# Fitting an antibody Fv to a bacterial cupin

A phenylalanine set in a helix marks this site on the target, a bacterial cupin domain-containing protein. Nearby lie a loop of prolines and glycines and a strand bearing two isoleucines.

Target sequence: MTDKGPEPFVTDIEDATLGNTAFRDTLWTGKYLQLTVMSIPPGGVVGGEIHDDHDQFIRIESGKAQVVMGPAKDDITFDETVGDDWIALIPAGKFHNIINIGDEDLKLYSLYGPPEHKPGTRHETFADACADPQETDMV

Starting Fv: VH: QVQLQESGAGLVKPSETLSLTCGVAGGSISYFFWSWIRQPPGKGLEWIGEIFYRGYTAYNPSLKSRVTISVDTSKSQFSLKLSSVTAADTAVYYCARRDIGSPYAFIFDYWGQGTLVTVSS VL: DIQMTQSPSILSASVGDRVTITCRASQSISNQLAWYQQKPGKAPTLVIYDASKLQSGVPSRFSGTESGTEFTLTISSLQPDDFATYYCQQAVSAPFTFGQGTKLEIK

Backbone model:
């Protein structure tokens, strides 16, 4: 799906999230918000990240996950098991990761405030995201 | 440095349960996947399964009915039980870590030295 | 399940040779492939991740490439320390699977 921002955009987010097969795809990039969808295979991860400049909202559309957060990768102070319809609110400056602990693909969508990724960013796989020179927040 | 060490009986009788423990030193057992991988003599590697430190497991479908993996975070250990063993279960058993961070998610970055388990009368 | 097929099973070569080991996935796995080296009596060690990226401490004579579902490990000038068995692994999802191995022997 092509990034539709910053133009007005309305979509069925359940269909867009469940239909996504990419590790990350950007649906809409505006001035203050960015909407992405993700698909994480069994045993996979979003990847450890710290976003100093952004708060992040994540909603699990389908699957079972472990959400971890803390001041640093080696100092996890928050740890929750989540499933369908759960949200995570991730403050700027917090290390976080989301781990697919289920046996099916984890489908989620995310809002960054303000935008995190280059408009139109798409990563087919976790490895593509790790290799992307524009992706500097991964730890 | 993270170090992994397998321990347990090296000889198991047919139809009994193979039981191994992996000790984790030099790093946290939390926030990683902990795997068992075996290698029959002269053959390739077979992933048995893994446990996330909070107790969630995934098993190789070919072994799922006979495998239990558990973790004891207070002891920095995780374990393997394989029931109803036959001679086909004779192998070197490795414990291994799978990272949850970049870039090593989906790969095994630390391995134990391996322990041979022989299934014989 | 994703099956990984390696060839050749055994490769005889001399010090200084350029050698190539191939691994084929039963379906598309993009760049999500790792290569391991295993010496006799030892655990496997990571050589290549993400199909082409060298693990820290691995000599630059090792390289990895991909084309479609075919992945290649190349050693450009074989050294005595490189005689070992090599395994590919799909790094897509559980259940994780390995190629059957390629034993690299001194000629």
């Amino acid at each position: 799906m092509t990034d539709k921002g910053p133009e007005p955009f309305v979509t069925d987010i359940e269909d867009a999230t469940l239909g996504n097969t990419a590790f990350r795809d950007t649906l809409w990039t505006g001035k203050y918000l960015q909407l992405t969808v993700m698909s994480i295979p069994p045993g996979g991860v979003v990847g450890g990240e710290i976003h100093d400049d952004h708060d992040q909202f994540i909603r699990i559309e389908s699957g079972k996950a472990q959400v971890v957060m803390g001041p640093a990768k080696d100092d996890i102070t928050f740890d929750e098991t989540v499933g369908d319809d759960w949200i995570a609110l991730i403050p700027a400056g917090k290390f976080h990761n989301i781990i697919n602990i289920g046996d099916e693909d984890l489908k989620l969508y995310s809002l960054y405030g303000p935008p995190e990724h280059k408009p139109g960013t798409r990563h087919e796989t976790f490895a593509d995201a790790c290799a992307d020179p524009q992706e500097t927040d991964m730890v | 440095q993270v170090q992994l060490q397998e321990s347990g009986a090296g000889l198991v009788k047919p139809s009994e349960t193979l039981s191994l423990t992996c000790g984790v030193a030099g790093g946290s057992i939390s926030y990683f996947f902990w795997s068992w991988i075996r290698q029959p003599p002269g053959k390739g590697l077979e992933w048995i399964g893994e446990i996330f430190y909070r107790g969630y497991t995934a098993y190789n479908p070919s072994l799922k009915s006979r495998v239990t993996i558990s973790v004891d975070t207070s002891k920095s250990q995780f374990s393997l039980k394989l029931s109803s063993v036959t001679a086909a279960d004779t192998a070197v058993y490795y414990c291994a870590r799978r990272d949850i961070g970049s870039p090593y998610a989906f790969i095994f970055d630390y391995w134990g030295q391996g322990t041979l388990v022989t299934v014989s009368s | 399940d994703i099956q990984m097929t390696q060839s050749p099973s055994i490769l005889s070569a001399s010090v200084g040779d350029r050698v190539t080991i191939t691994c084929r996935a039963s379906q598309s796995i993009s760049n999500q492939l790792a290569w391991y080296q295993q010496k006799p009596g030892k655990a496997p060690t990571l050589v290549i991740y993400d199909a082409s990226k060298l693990q820290s401490g691995v000599p630059s004579r090792f390289s990895g490439t991909e084309s479609g579902t075919e992945f290649t490990l190349t050693i450009s000038s074989l050294q005595p320390d490189d005689f070992a068995t090599y395994y590919c692994q799909q790094a897509v999802s559980a259940p994780f699977t390995f190629g059957q191995g390629t034993k690299l022997e001194i000629k």

All structures and binding changes here come from computer prediction, not measurement. Numbering runs sequentially along each chain, and the baseline is the best design so far.

## Trial 1: light-chain Q32F

Problem: Light-chain Gln32, in CDR-L1, rests against target Thr125. What does phenylalanine do here?

Solution: It is predicted to diminish binding sharply, leaving no reliable pose. The ring may be too bulky beside the target's helix.

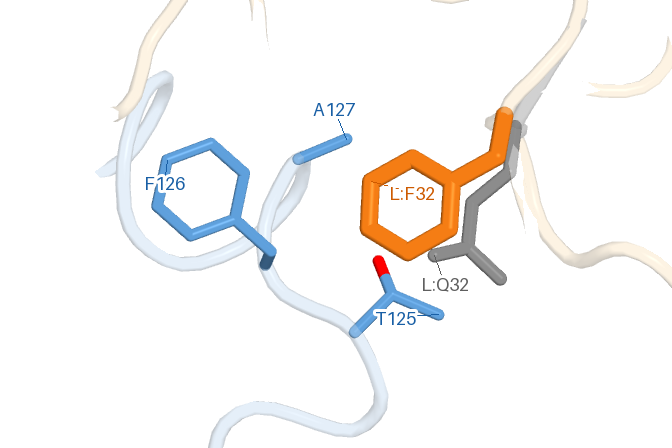
Light-chain Q32F overlaid on the baseline pose, with the old side chain gray, the new orange, and target Thr125, Phe126 and Ala127 blue. In every panel, a dashed line is a polar contact in that particular model; the description keeps to bonds found in a majority of the models.

## Trial 2: heavy-chain Y56H and A58F

Problem: In CDR-H2, Tyr56 touches target Lys64 and Ile101 and hydrogen-bonds to Thr81, while heavy-chain Ala58 has no stable partner. How do histidine and phenylalanine compare?

Solution: The pair outperforms in silico and becomes the baseline. Histidine keeps only target Ile101, while phenylalanine covers Pro42, Gly43, Ile101 and Gly102. Burying that largely nonpolar patch probably helps.

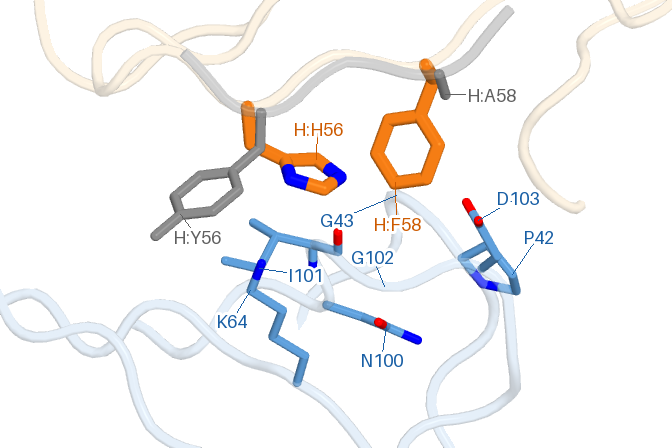
Heavy-chain Y56H and A58F with target Pro42, Gly43, Lys64 and Ile101.

## Trial 3: light-chain V92T and S93Y

Problem: In CDR-L3, Val92 grazes target Pro41, and Ser93 lies against target Pro41 and Pro42. What follows from threonine and tyrosine?

Solution: The variant underperforms in silico and is dropped. Neither new residue holds the target, and light-chain Ala94 loses its backbone hydrogen bond to target Pro42, suggesting a displaced loop.

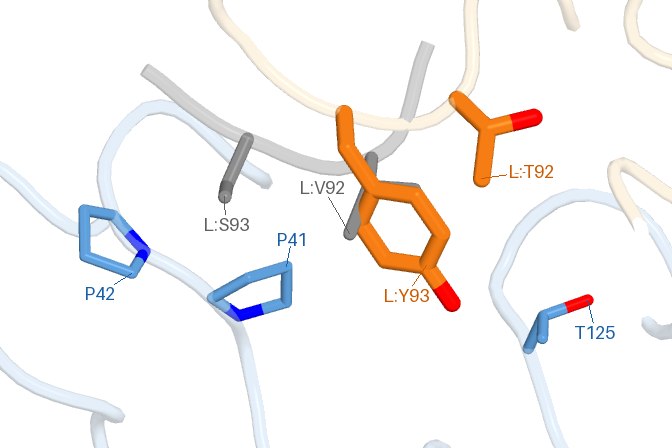
Light-chain V92T and S93Y with target Pro41, Pro42 and Thr125.

## Trial 4: heavy-chain R54S, light-chain Q32A

Problem: Heavy-chain Arg54 forms a salt bridge with target Asp79, and light-chain Gln32 meets target Thr125. What if both shrink?

Solution: Predicted binding is about level, so the baseline stays. Serine only brushes target Gln66 and alanine Ala127, so both original contacts seem dispensable.

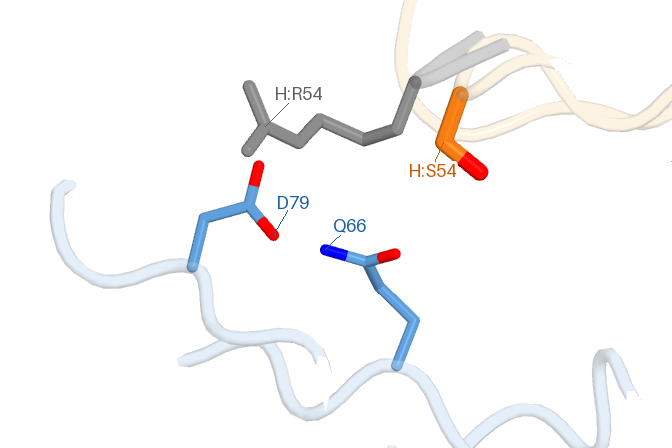
Heavy-chain R54S with target Gln66 and Asp79.

## Trial 5: heavy-chain R54S, G101F and F106Y, light-chain S93R

Problem: Heavy-chain Arg54 pairs with target Asp79. In CDR-H3, Gly101 skims target Lys73, Phe126 and Val139, and Phe106 presses on target Gly44 and Phe126. Light-chain Ser93 meets target Pro41 and Pro42. How do these four mutations fare?

Solution: They roughly tie in silico and are not kept. Serine hydrogen-bonds to target Gln66 and tyrosine to the Val45 backbone; phenylalanine reaches Lys73 and Phe95, and arginine retains Pro41. Heavy-chain Tyr31 loses target Lys73, Phe95 and Asn97, so gains and losses may cancel.

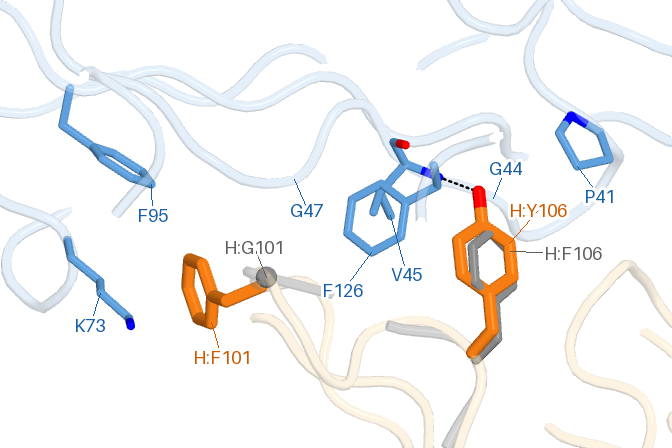
Heavy-chain F106Y and G101F with target Val45, Lys73, Phe95 and Phe126.

## Trial 6: heavy-chain F52Y, R54K, R98S and G101Y

Problem: Heavy-chain Phe52 covers target Gln66 and Ile99, Arg54 pairs with target Asp79, Arg98 hydrogen-bonds to the target's Gly43 backbone, and Gly101 makes only glancing contacts. What happens when all four change?

Solution: The variant underperforms heavily in silico, with no dependable pose. Losing the backbone bond or crowding CDR-H3 could be responsible, but neither is isolated.

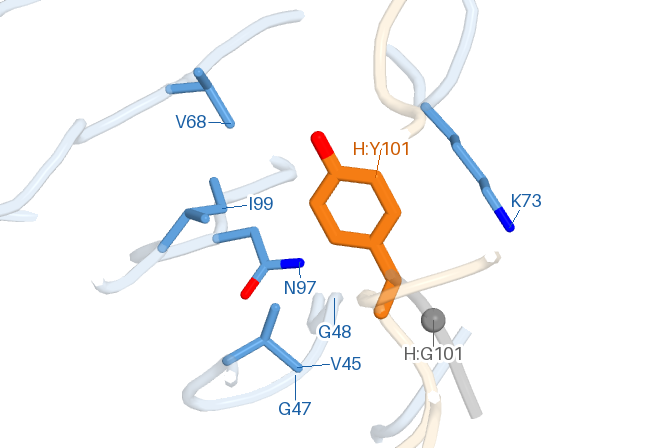
Heavy-chain G101Y overlaid on the baseline pose, with target Val45, Lys73 and Asn97.

## Trial 7: heavy-chain Y31L and D99F, light-chain N31V and S93T

Problem: Heavy-chain Tyr31 touches target Val68, Lys73 and Phe95 and hydrogen-bonds to Asn97; heavy-chain Asp99 salt-bridges to target Lys73. Light-chain Asn31 hydrogen-bonds to target Thr125 and Asp128, and Ser93 meets the target's two prolines. What does a less polar set do?

Solution: It is predicted to diminish binding. Leucine finds target Ile76 and threonine bonds to the Pro42 backbone, but phenylalanine holds nothing and valine hardly reaches Ala127. The lost polar pairings probably outweigh the gains.

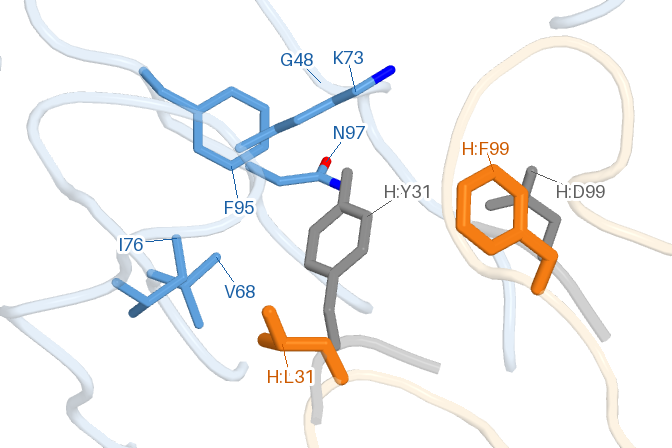
Heavy-chain Y31L and D99F with target Lys73, Ile76, Phe95 and Asn97.

## Trial 8: heavy-chain I100E, light-chain Q32N

Problem: Heavy-chain Ile100 sits on target Val45 and Ile99, its backbone bonded to Asn97. Light-chain Gln32 touches target Thr125. How do glutamate and asparagine fare?

Solution: They are predicted to diminish binding greatly, and no trustworthy pose emerges. Placing a charge against hydrophobic side chains is a likely cause, though the light-chain mutation may contribute.

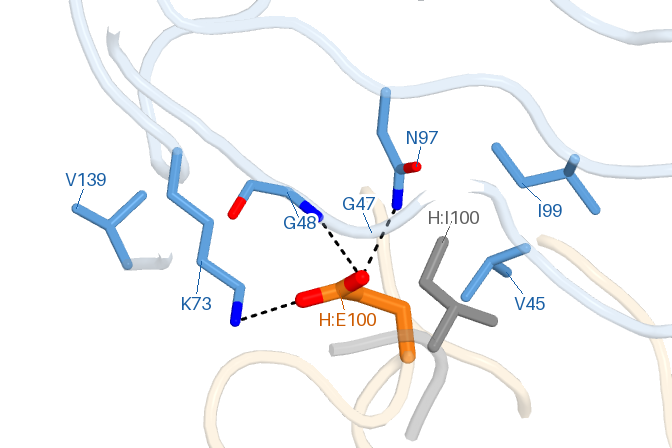
Heavy-chain I100E with target Val45, Asn97 and Ile99.

## Trial 9: heavy-chain F106Y

Problem: Heavy-chain Phe106 lies against target Gly44 and Phe126. What does adding a hydroxyl do on its own?

Solution: The mutation is predicted to boost binding and joins the baseline. Tyrosine keeps both contacts and hydrogen-bonds to the target's Val45 backbone, apparently adding a polar anchor without sacrificing ring packing.

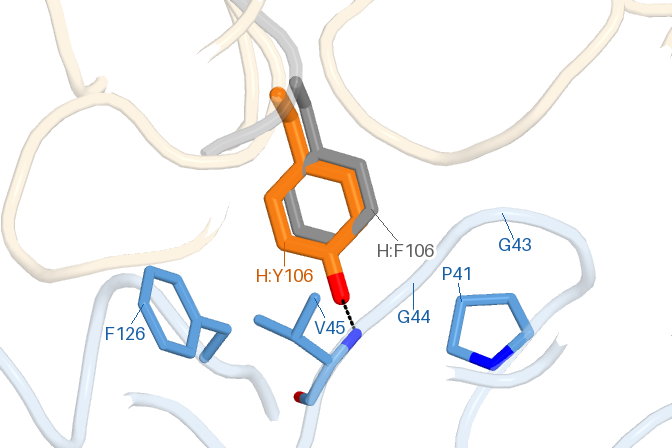
Heavy-chain F106Y with target Gly44, Val45 and Phe126.

## Trial 10: heavy-chain Y53L, light-chain S30Y, Q32A and A94L

Problem: Heavy-chain Tyr53 hydrogen-bonds to target Asp79. Light-chain Ser30 grazes target Thr125, light-chain Gln32 rests on it, and light-chain Ala94 shares a backbone bond with target Pro42. What comes of replacing them?

Solution: This set outperforms in silico and is carried forward. Light-chain Tyr30 lies over target Glu124 and Thr125, hydrogen-bonding to the former, and light-chain Leu94 covers target Pro42. Heavy-chain Leu53 and light-chain Ala32 make faint contacts, while heavy-chain Tyr31 shifts to target Asp79. Broader light-chain coverage may explain the gain.

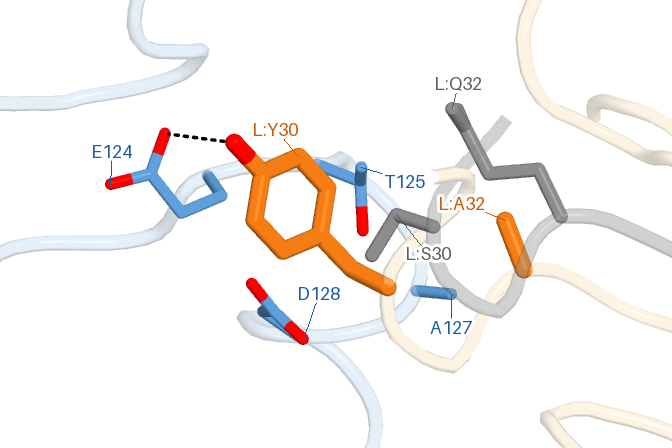
Light-chain S30Y and Q32A with target Glu124, Thr125 and Ala127.

## Trial 11: heavy-chain G55E and I107L

Problem: Neither Gly55 in CDR-H2 nor Ile107 in CDR-H3 steadily touches the target. What do glutamate and leucine change?

Solution: Together they are predicted to boost binding, and both are kept. Neither engages the target. Elsewhere, light-chain Lys53 gains a bond to the target's Cys130 backbone and heavy-chain Arg54 loses its salt bridge. The contacts do not clearly explain the result.

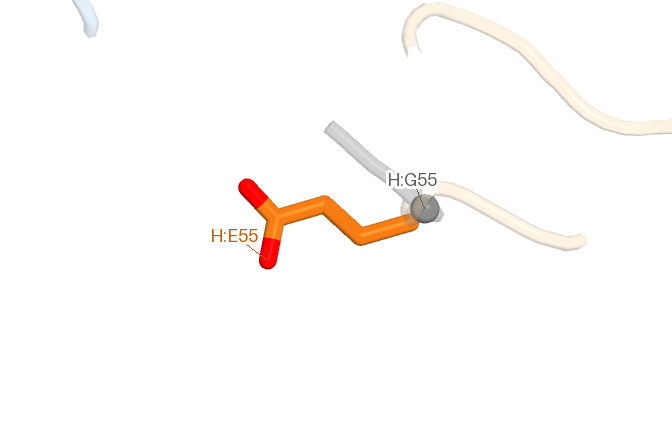
Heavy-chain G55E, with no target residue near enough to draw.

## Trial 12: heavy-chain L53H

Problem: Heavy-chain Leu53 leans on target Gln66. How does histidine compare?

Solution: Predicted binding hardly moves, and leucine stays. Histidine only skims target Gln66 and Asp79, suggesting a tolerant position.

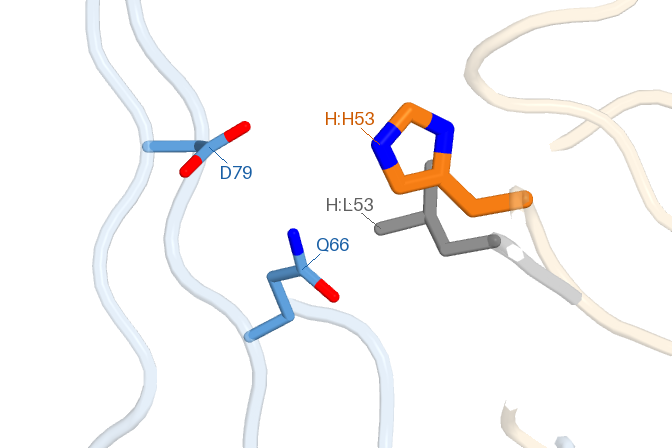
Heavy-chain L53H with target Gln66 and Asp79.

## Trial 13: heavy-chain F33L and I100T, light-chain A32R and K53R

Problem: Heavy-chain Phe33 covers target Gly43 and Ile99, and heavy-chain Ile100 covers target Val45 and Ile99. Light-chain Ala32 brushes target Thr125 and Ala127, while light-chain Lys53 engages target Cys130 and Ala131. What is the combined effect?

Solution: In silico, the variant underperforms by a wide margin. Leucine loses the ring's contacts, although threonine keeps its predecessor's and adds a bond to target Asn97. Light-chain Arg32 presses on target Thr125 and Ala127, and light-chain Arg53 loses the bond to target Cys130. Weaker hydrophobic burial or crowding at the helix may be to blame.

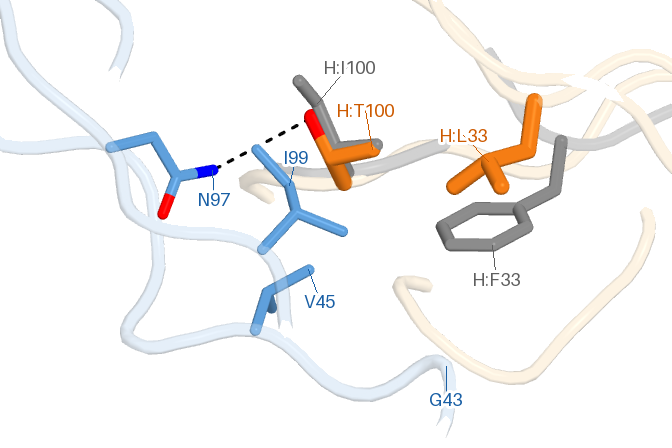
Heavy-chain I100T and F33L with target Gly43, Val45, Asn97 and Ile99.

## Trial 14: heavy-chain F52Y and F58W

Problem: Heavy-chain Phe52 touches target Gln66, Ile99 and Ile101, and heavy-chain Phe58 touches target Pro42, Gly43 and Ile101. What do other aromatics do?

Solution: They roughly match the baseline in silico and are set aside. Tyrosine hydrogen-bonds to target Gln66; tryptophan bonds to the Gly102 backbone but leaves Pro42. The new bonds may merely replace bonds to water.

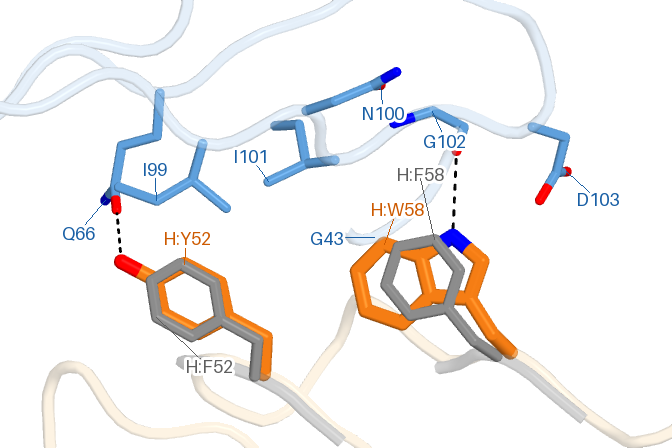
Heavy-chain F58W and F52Y with target Gln66, Ile99, Ile101 and Gly102.

## Trial 15: heavy-chain H56Y

Problem: Heavy-chain His56 rests on target Ile101. What happens if tyrosine returns?

Solution: Predicted binding is essentially unchanged, so histidine remains. Tyrosine makes the same contact, hinting that A58F drove the gain in trial 2, though the surroundings have since changed.

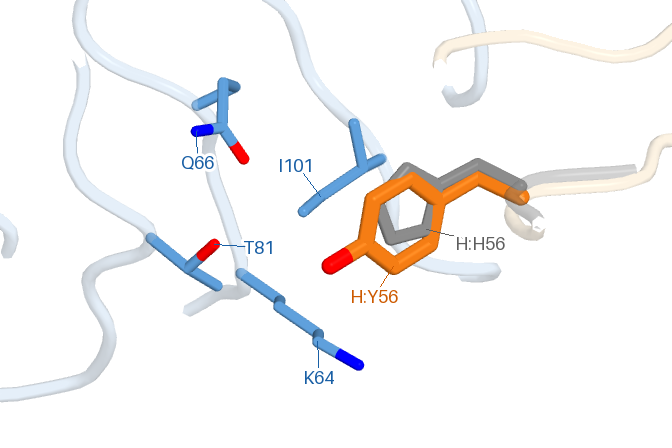
Heavy-chain H56Y with target Lys64, Gln66, Thr81 and Ile101.

## The resulting design

The best design comes from trial 11 and far outperforms the start in silico. It carries heavy-chain Y53L, G55E, Y56H, A58F, F106Y and I107L, with light-chain S30Y, Q32A and A94L.

Final Fv: VH: QVQLQESGAGLVKPSETLSLTCGVAGGSISYFFWSWIRQPPGKGLEWIGEIFLREHTFYNPSLKSRVTISVDTSKSQFSLKLSSVTAADTAVYYCARRDIGSPYAYLFDYWGQGTLVTVSS VL: DIQMTQSPSILSASVGDRVTITCRASQSIYNALAWYQQKPGKAPTLVIYDASKLQSGVPSRFSGTESGTEFTLTISSLQPDDFATYYCQQAVSLPFTFGQGTKLEIK

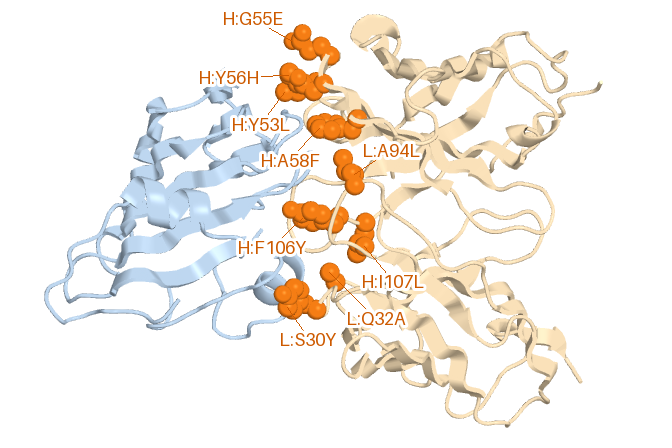
The final complex, with the target pale blue, the binder pale orange and the changed side chains as orange spheres.

## What does this target want from a binder?

The predictions favor hydrophobic cover over target Ile99, Ile101 and the loop from Pro42 to Val45, supplied by aromatics at heavy-chain 33, 52 and 58 and isoleucine at 100. Tyrosine at heavy-chain 106, the only gain isolated to one mutation, meets target Phe126 while bonding to that loop's backbone.

Around this core, the favored designs keep polar partners: heavy-chain Arg98 for target Gly43, heavy-chain Asp99 for target Lys73, and light-chain Asn31 for target Thr125 and Asp128. Tyrosines at heavy-chain 31 and light-chain 30 and leucine at light-chain 94 extend the modelled interface, though all of these were tested only in groups. Heavy-chain 53, 54 and 56 appear tolerant.

The predictions argue against bulk at light-chain 32 and, less directly, against a charge at heavy-chain 100, loss of the ring at heavy-chain 33, or tyrosine at light-chain 93. An extra hydrogen bond does not guarantee better predicted binding.